Designing a minibinder against a Mesorhizobium DUF982 protein

The target is a DUF982 domain-containing protein from Mesorhizobium, or possibly one domain of it. The binding site is a largely helical surface with a few adjoining loops.

Target sequence: MGAFSPLQIRLLDDKSISVSSICEAEQALLGQWPNKRAAVHRDACRLIAAAKDGTCNPAIAFAAFKAAAIEQRLLQPTSKSSALRMLNNVTKDLEA

Starting binder, 90 residues: SLIISKIKLLEVFMLTDKDGNKGIMASYDVTAKDKNGKEITFDADVIIYDNDDMELYADSEEHAKAVAKYFIKHGMSKDKLKSIMKSLLN

Co-folded model of the target and the binder:
């Protein structure tokens, strides 16, 4: 079980939780998610279980959890940061 | 400021935004050095959607800026990143 930078997750029941470990991600996946049948949610469950068994890299399993949370809009993104604007400006210049 | 010394792709994930646009998330394990030469590691995620929207996640704005500067320094356009990420899913 690795220590990860905490993710702030808001579930459907308005429960705010901080997730920074495989065990915490596993518990969060059992909570009130909008769509537990989504492929990304099911993959996160599978990979988190595999990480607990030692058959999946915990960093990959945690990233799968993060992807599921982002898809279902449970995670606060940093997508409008100055870093993102810098990257977008370079790509715009390269298209010219 | 941080200078990235190593960036390692961990995995690529498909996801969908609220409007149904498909996106690809690349998750990276990043190693960097601070101004004192101390080595630190952190995770960063880049998402590029089919409508060309982007999202960038890191645990701080400082870490996100370091990743963005790294991509710019290495000539990584949005289209180039999208192409690389899509090839890894196939």
């Amino acid at each position: 079980m690795g220590a990860f930078s905490p993710l702030q997750i808001r579930l459907l029941d308005d429960k705010s939780i901080s997730v920074s470990s495989i065990c915490e991600a596993e518990q969060a996946l059992l909570g009130q998610w909008p769509n537990k049948r989504a492929a990304v949610h099911r993959d996160a469950c599978r990979l988190i279980a595999a990480a607990k068994d030692g058959t999946c890299n915990p960093a990959i399993a945690f990233a799968a959890f993060k992807a599921a949370a982002i898809e279902q809009r449970l995670l606060q993104p940093t997508s409008k940061s100055s870093a993102l604007r810098m990257l977008n400006n370079v790509t715009k210049d390269l298209e010219a | 400021s941080l200078i990235i010394s190593k960036i390692k792709l961990l995995e690529v994930f498909m996801l969908t935004d609220k409007d149904g646009n498909k996106g690809i998330m690349a998750s990276y394990d990043v190693t960097a050095k601070d101004k004192n030469g101390k080595e630190i590691t952190f995770d960063a995620d880049v998402i590029i959607y089919d409508n060309d929207d982007m999202e960038l996640y890191a645990d701080s704005e400082e870490h996100a800026k370091a990743v963005a500067k790294y991509f710019i320094k290495h000539g990584m356009s949005k289209d180039k990143l999208k192409s690389i990420m899509k090839s890894l899913l196939n």

The binder initially rests its strands against the target's helical stretch from Ala59 to Glu71, while its own helices meet the stretch from Ser82 to Glu95. Every structure and binding outcome here comes from a prediction model, not from experiment. Each step mutates the baseline, meaning the best binder so far, and is compared with it.

Problem: What happens when serine 27, in the binder's second strand, is changed to alanine?

Solution: By the model, the binder is more likely to bind, and this variant becomes the baseline. Both residues only graze target Ala63, so the contacts do not explain the gain. Shedding a hydroxyl may suit this nonpolar spot.

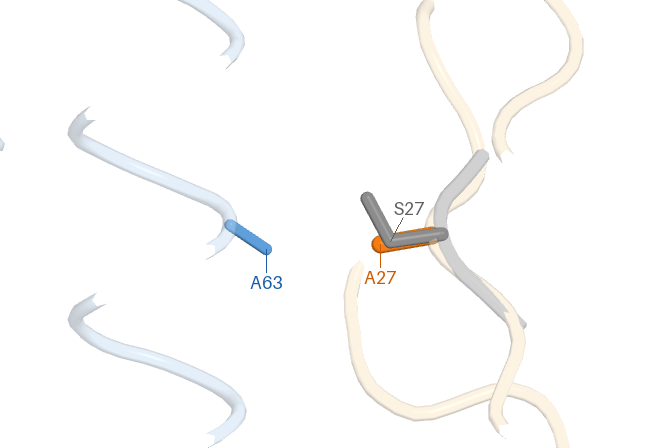
Serine 27 to alanine beside target Ala63, with the old side chain gray, the new one orange and target residues blue. Dashes in these pictures mark polar contacts in a single prediction; the description keeps to bonds found in a majority of the models.

Problem: What does lysine 78 to serine do in the binder's second helix?

Solution: The predicted chance of binding hardly moves, so the baseline stays. Lysine lies against target Thr91, whereas serine hydrogen-bonds to it, partly through the backbone. Binder Phe71 meanwhile loses target Leu87, so new bonds and lost packing may cancel.

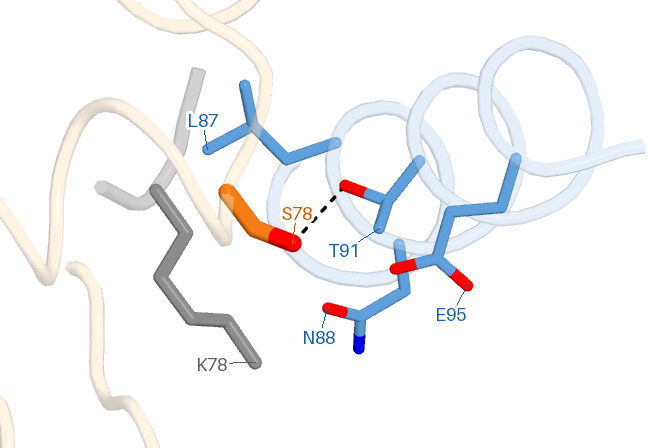
Lysine 78 to serine, with target Leu87, Asn88, Thr91 and Glu95.

Problem: How does the binder fare with leucine 10 to glutamate, alanine 64 to glutamine and methionine 76 to glutamine?

Solution: It is far less likely to bind, by the model, and the mutations are dropped. In the first strand, Leu10 covers target Ala59, but glutamate only brushes target Asn57. Binder Gln64 gains contact with target Thr78 and a hydrogen bond to Ser81, while binder Gln76 just reaches target Leu87. Binder Glu11 loses target Ile60, and binder Glu61 loses its bond to the backbone of target Ser82. A charge on the nonpolar patch is a plausible culprit, though it is not tested alone.

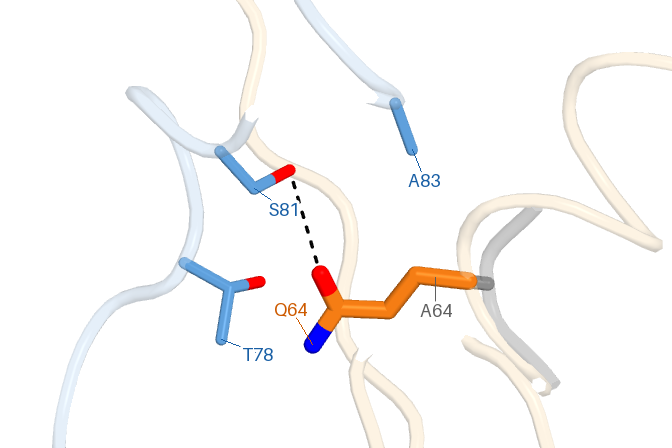
Alanine 64 to glutamine, with target Thr78, Ser81 and Ala83.

Problem: What follows from alanine 27 to leucine together with aspartate 59 to asparagine?

Solution: Binding becomes much less likely in the model, which cannot place the binder reliably. The baseline stands. Leucine may be too bulky beside target Ala63, or asparagine may weaken the hydrogen bond that the binder's loop residue Asp59 makes to target Ser5.

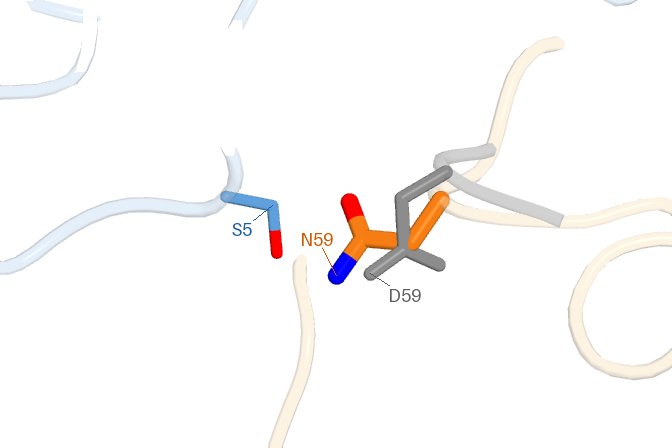
Aspartate 59 to asparagine, overlaid on the baseline pose, with target Ser5.

Problem: What about alanine 58 to leucine in a binder loop, with isoleucine 72 to glutamine in the first helix?

Solution: The model finds binding about as likely as before, and neither is kept. Ile72 touches target Met86, Leu87 and Val90, but polar glutamine retains only Met86, and contacts with target Ser5 and Ala83 fade elsewhere. In return, binder Leu58 and Leu56 form backbone hydrogen bonds with target Thr78, and Leu56 reaches target Leu87. The trade appears even.

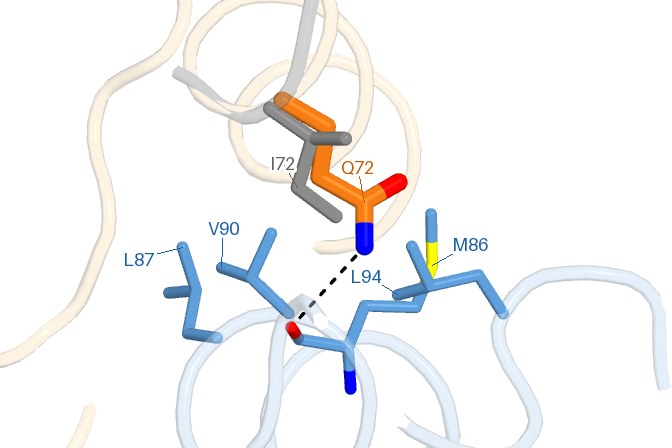
Isoleucine 72 to glutamine, with target Met86, Leu87, Val90 and Leu94.

Problem: What comes of methionine 14 to isoleucine and tyrosine 57 to tryptophan, both in binder strands?

Solution: The pair makes the binder more likely to bind, by the model, and both enter the baseline. Position 14 skims target Val40 either way. Tryptophan keeps tyrosine's contacts with target Ile70 and Leu75 and adds Thr78. Its broader ring may cover this patch better, though isoleucine, which favors strands, could also contribute.

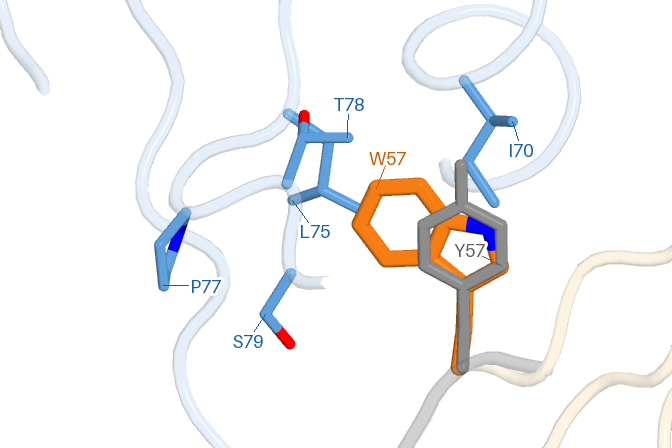
Tyrosine 57 to tryptophan, with target Ile70, Leu75, Pro77, Thr78 and Ser79.

Problem: How do glutamate 11 to alanine, aspartate 52 to glycine and lysine 65 to glutamate affect the binder?

Solution: They leave the predicted likelihood of binding essentially unchanged and are not adopted. Alanine meets target Ile60 just as glutamate does, suggesting that this contact needs no long side chain. Position 52 has no lasting contact in either form, and helix position 65 swaps target Ala83 for Met86.

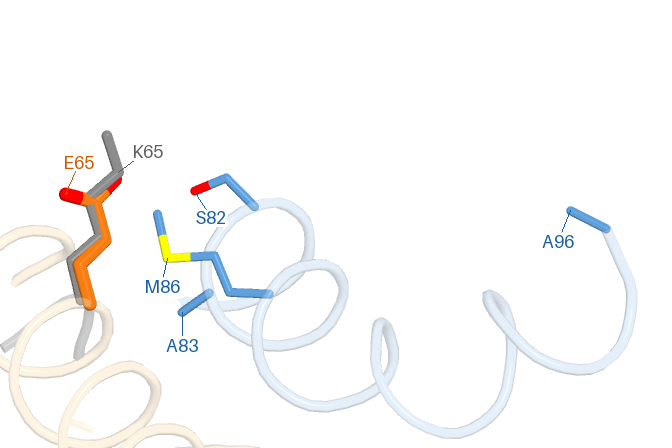
Lysine 65 to glutamate, with target Ser82, Ala83, Met86 and Ala96.

Problem: What is the effect of aspartate 17 to glutamate, glutamate 61 to leucine and lysine 69 to arginine?

Solution: By the model, the binder is much less likely to bind, so the baseline is retained. The longer Glu17 gains a salt bridge to target Arg73, but the pose shifts. In the first helix, position 61 trades contact with target Ser81 for a glancing approach to Ser82 and Ala83, and position 69 lets go of target Met86. Leucine cannot hydrogen-bond through its side chain to those serines, which may be part of the cost.

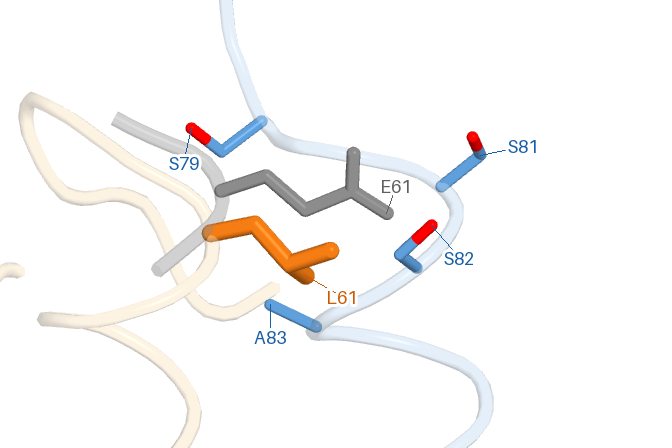
Glutamate 61 to leucine, with target Ser79, Ser81, Ser82 and Ala83.

Problem: Where do phenylalanine 13 to isoleucine, threonine 16 to serine and phenylalanine 71 to tyrosine lead?

Solution: This variant is less likely to bind, according to the model, and is set aside. The contacts offer no clear reason. Binder position 13 still covers target Ala63, Ala64 and Ala67, position 16 keeps its backbone bond to target Glu71, and position 71 still meets target Leu87. Contacts even appear at target Pro77 and Thr78. Isoleucine may cover the alanines less fully than a flat ring.

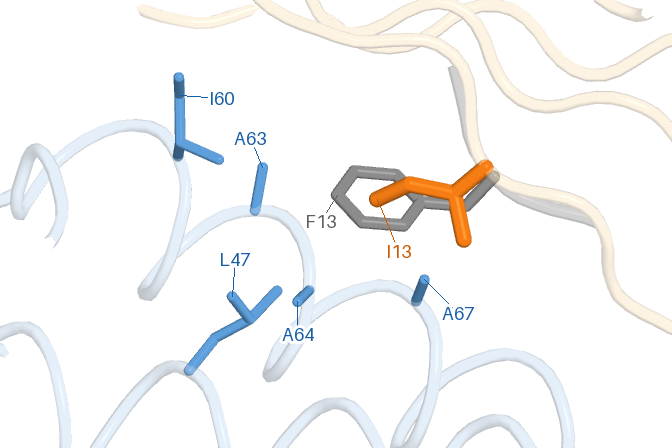
Phenylalanine 13 to isoleucine, with target Leu47, Ile60, Ala63, Ala64 and Ala67.

Problem: How does the first strand respond to glutamate 11 to leucine and isoleucine 14 to proline?

Solution: The model rates binding far less likely and finds no dependable pose, so both are discarded. Leucine seems a reasonable partner for target Ile60. Proline, however, lacks the backbone hydrogen used in strand pairing. Although position 14 only skims target Val40, a distortion there could displace neighboring Phe13 and Leu15 of the binder.

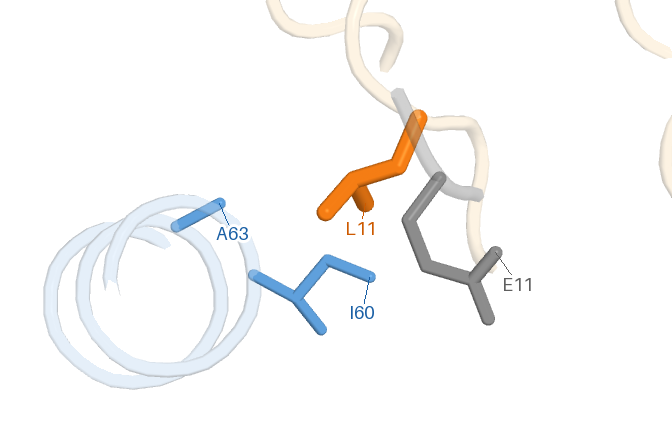
Glutamate 11 to leucine, with target Ile60 and Ala63.

Problem: What if glutamate 11 to alanine is combined with threonine 16 to tyrosine and aspartate 79 to lysine?

Solution: The binder is now more likely to bind, by the model, and all three are carried forward. The contacts do not show why. Ala11 still meets target Ile60, Tyr16 preserves the backbone bond to target Glu71, and position 79 has no persistent partner. In the starting design, Asp79 lies near target Glu95, so removing negative charge may help, but no mutation can be credited alone.

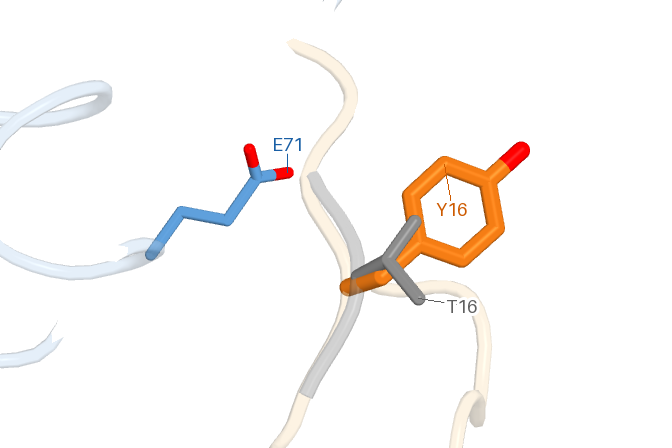
Threonine 16 to tyrosine, with target Glu71.

Problem: What results from tyrosine 16 to phenylalanine with methionine 76 to lysine?

Solution: The modelled odds of binding stay level, and the baseline is unchanged. The bond to target Glu71 uses the binder's backbone, so tyrosine's hydroxyl appears dispensable. Loop position 76 merely moves its light touch from target Leu94 to Thr91.

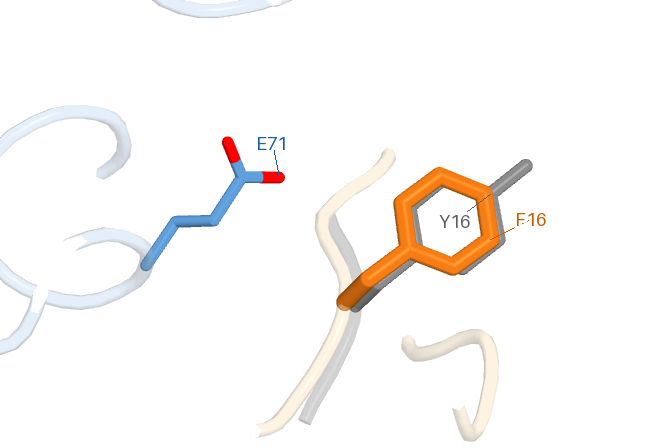
Tyrosine 16 to phenylalanine, with target Glu71.

Problem: What does serine 77 to alanine do in that same binder loop?

Solution: It makes binding neither more nor less likely, by the model, and is not kept. Serine brushes target Leu94 and Glu95, and alanine brushes Thr91 and Glu95, while binder Ala68 picks up target Ala83. The hydroxyl seems to matter little here.

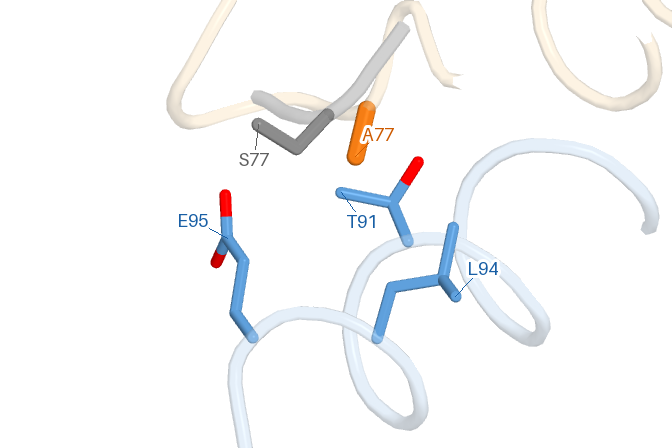
Serine 77 to alanine, with target Thr91, Leu94 and Glu95.

Problem: How does the design take aspartate 17 to leucine, lysine 18 to tryptophan and leucine 56 to glutamine?

Solution: Its predicted chance of binding falls sharply, with no trustworthy pose, and the baseline holds. Binder Asp17 and Lys18 sit by target Arg73, where bulky nonpolar replacements may fit poorly. Glutamine also puts a polar group where the fourth strand's Leu56 rests on target Ala83. Any of these could be responsible.

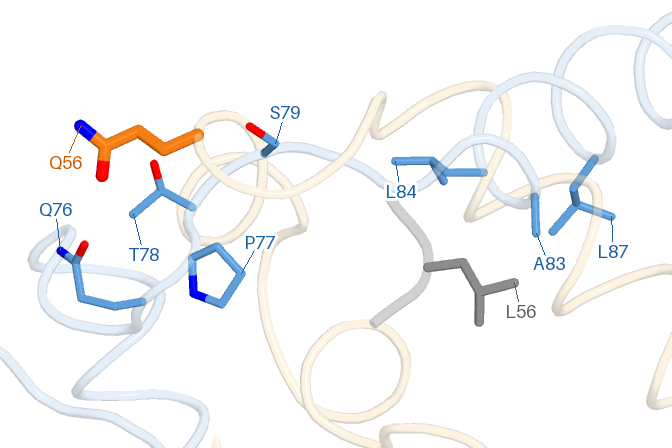
Leucine 56 to glutamine, overlaid on the baseline pose, with target residues including Thr78, Ala83, Leu84 and Leu87.

Problem: What happens with lysine 18 to glutamine and methionine 25 to alanine?

Solution: The binder is far less likely to bind, by the model, which cannot settle on a pose. Neither mutation survives. Lys18 lies along target Arg73, and the second strand's Met25 covers target Ala67, where alanine could leave a gap. Both variants that replace Lys18 fare badly, but each carries other mutations.

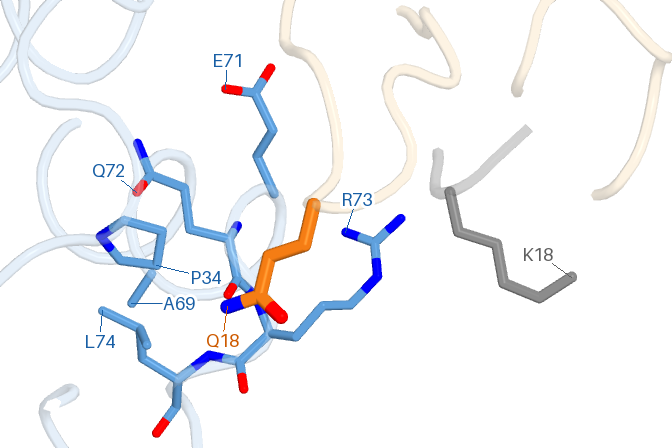
Lysine 18 to glutamine, overlaid on the baseline pose, with target residues including Glu71, Gln72, Arg73 and Leu74.

Problem: What is the effect of aspartate 45 to tyrosine in the third strand?

Solution: The model makes this binder less likely to bind, so aspartate stays. Tyrosine touches target Lys66 and Ala63, and contacts with target Met86 and Leu87 appear elsewhere, but aspartate's salt bridge to Lys66 is gone. With only one mutation involved, the charge pair appears worth more than the added packing.

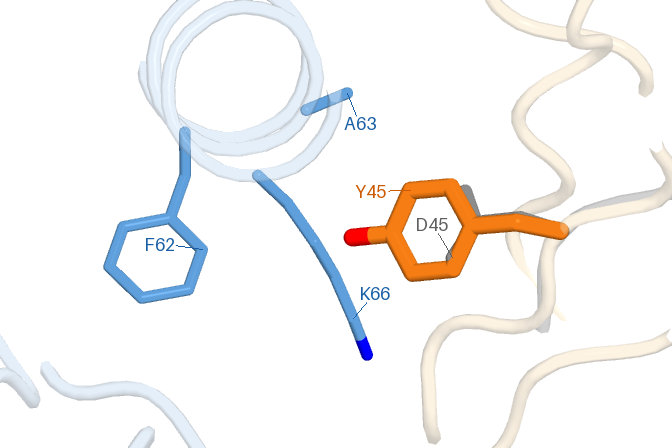
Aspartate 45 to tyrosine, with target Phe62, Ala63 and Lys66.

Problem: What do phenylalanine 13 to tyrosine, aspartate 43 to glutamate and alanine 68 to leucine do together?

Solution: Binding is about equally likely in the model, and the baseline remains. Binder Tyr13 keeps the alanine patch and hydrogen-bonds to the backbone of target Ile60. Binder Glu43 bonds to target Ser5, and binder Leu68 exchanges target Leu87 for Met86, Val90 and Leu94. The pose shifts, however, and binder Met54, Glu61 and Ile72 lose contacts with target Leu87, Ser82 and Val90 respectively, perhaps offsetting the gains.

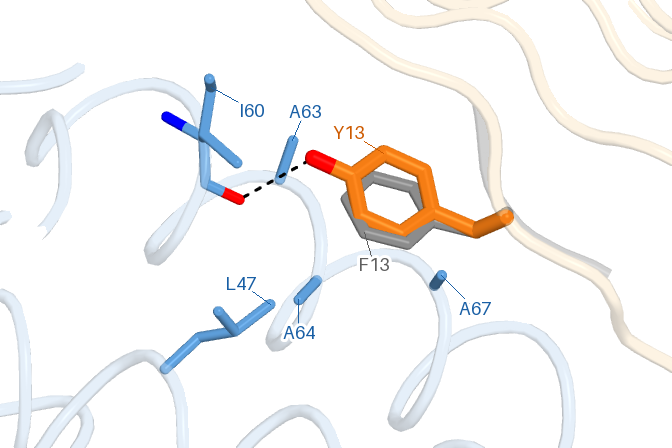
Phenylalanine 13 to tyrosine, with target Leu47, Ile60, Ala63, Ala64 and Ala67.

The best design overall carries glutamate 11 to alanine, methionine 14 to isoleucine, threonine 16 to tyrosine, serine 27 to alanine, tyrosine 57 to tryptophan and aspartate 79 to lysine. By the model, it is far more likely to bind than the start, and its interface is predicted with confidence.

Final binder: SLIISKIKLLAVFILYDKDGNKGIMAAYDVTAKDKNGKEITFDADVIIYDNDDMELWADSEEHAKAVAKYFIKHGMSKKKLKSIMKSLLN

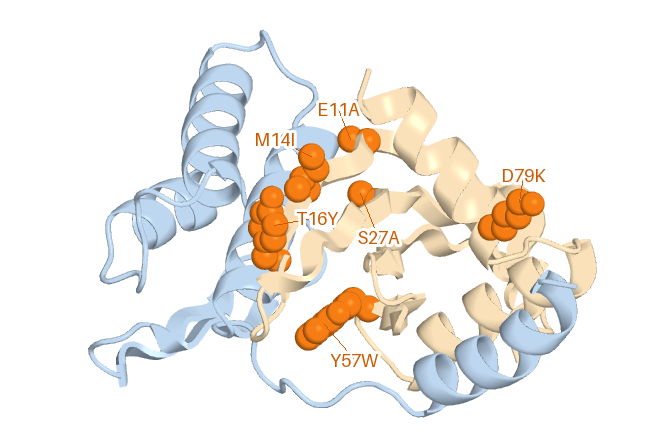
The final complex, with the target pale blue, the binder pale orange and side chains that differ from the start as orange spheres.

The predictions favor nonpolar cover for the target's Ala59, Ile60, Ala63, Ala64 and Ala67. The binder supplies it with Leu10, Ala11, an aromatic ring at 13, Leu15 and Met25, beside a small Ala27. Target Ile70 and Leu75 suit the broad Trp57, helped at Ile70 by binder Ile47. Target Ala83, Leu87 and Val90 take hydrophobic partners, chiefly binder Met54, Leu56, Ala68, Phe71 and Ile72.

Around these patches, the predictions favor an acid at binder position 45 facing target Lys66, the one polar pairing tested alone with a clear cost on removal. They also retain binder Asp59 at target Ser5, binder Glu61 at target Ser82, binder Lys18 at target Arg73, and a backbone bond from binder position 16 to target Glu71. On the weaker evidence of combined mutations, they discourage proline in the first strand, polar residues at binder positions 10 and 56, bulk at 27, shortening of Met25, and nonpolar replacements at 17, 18 and 61.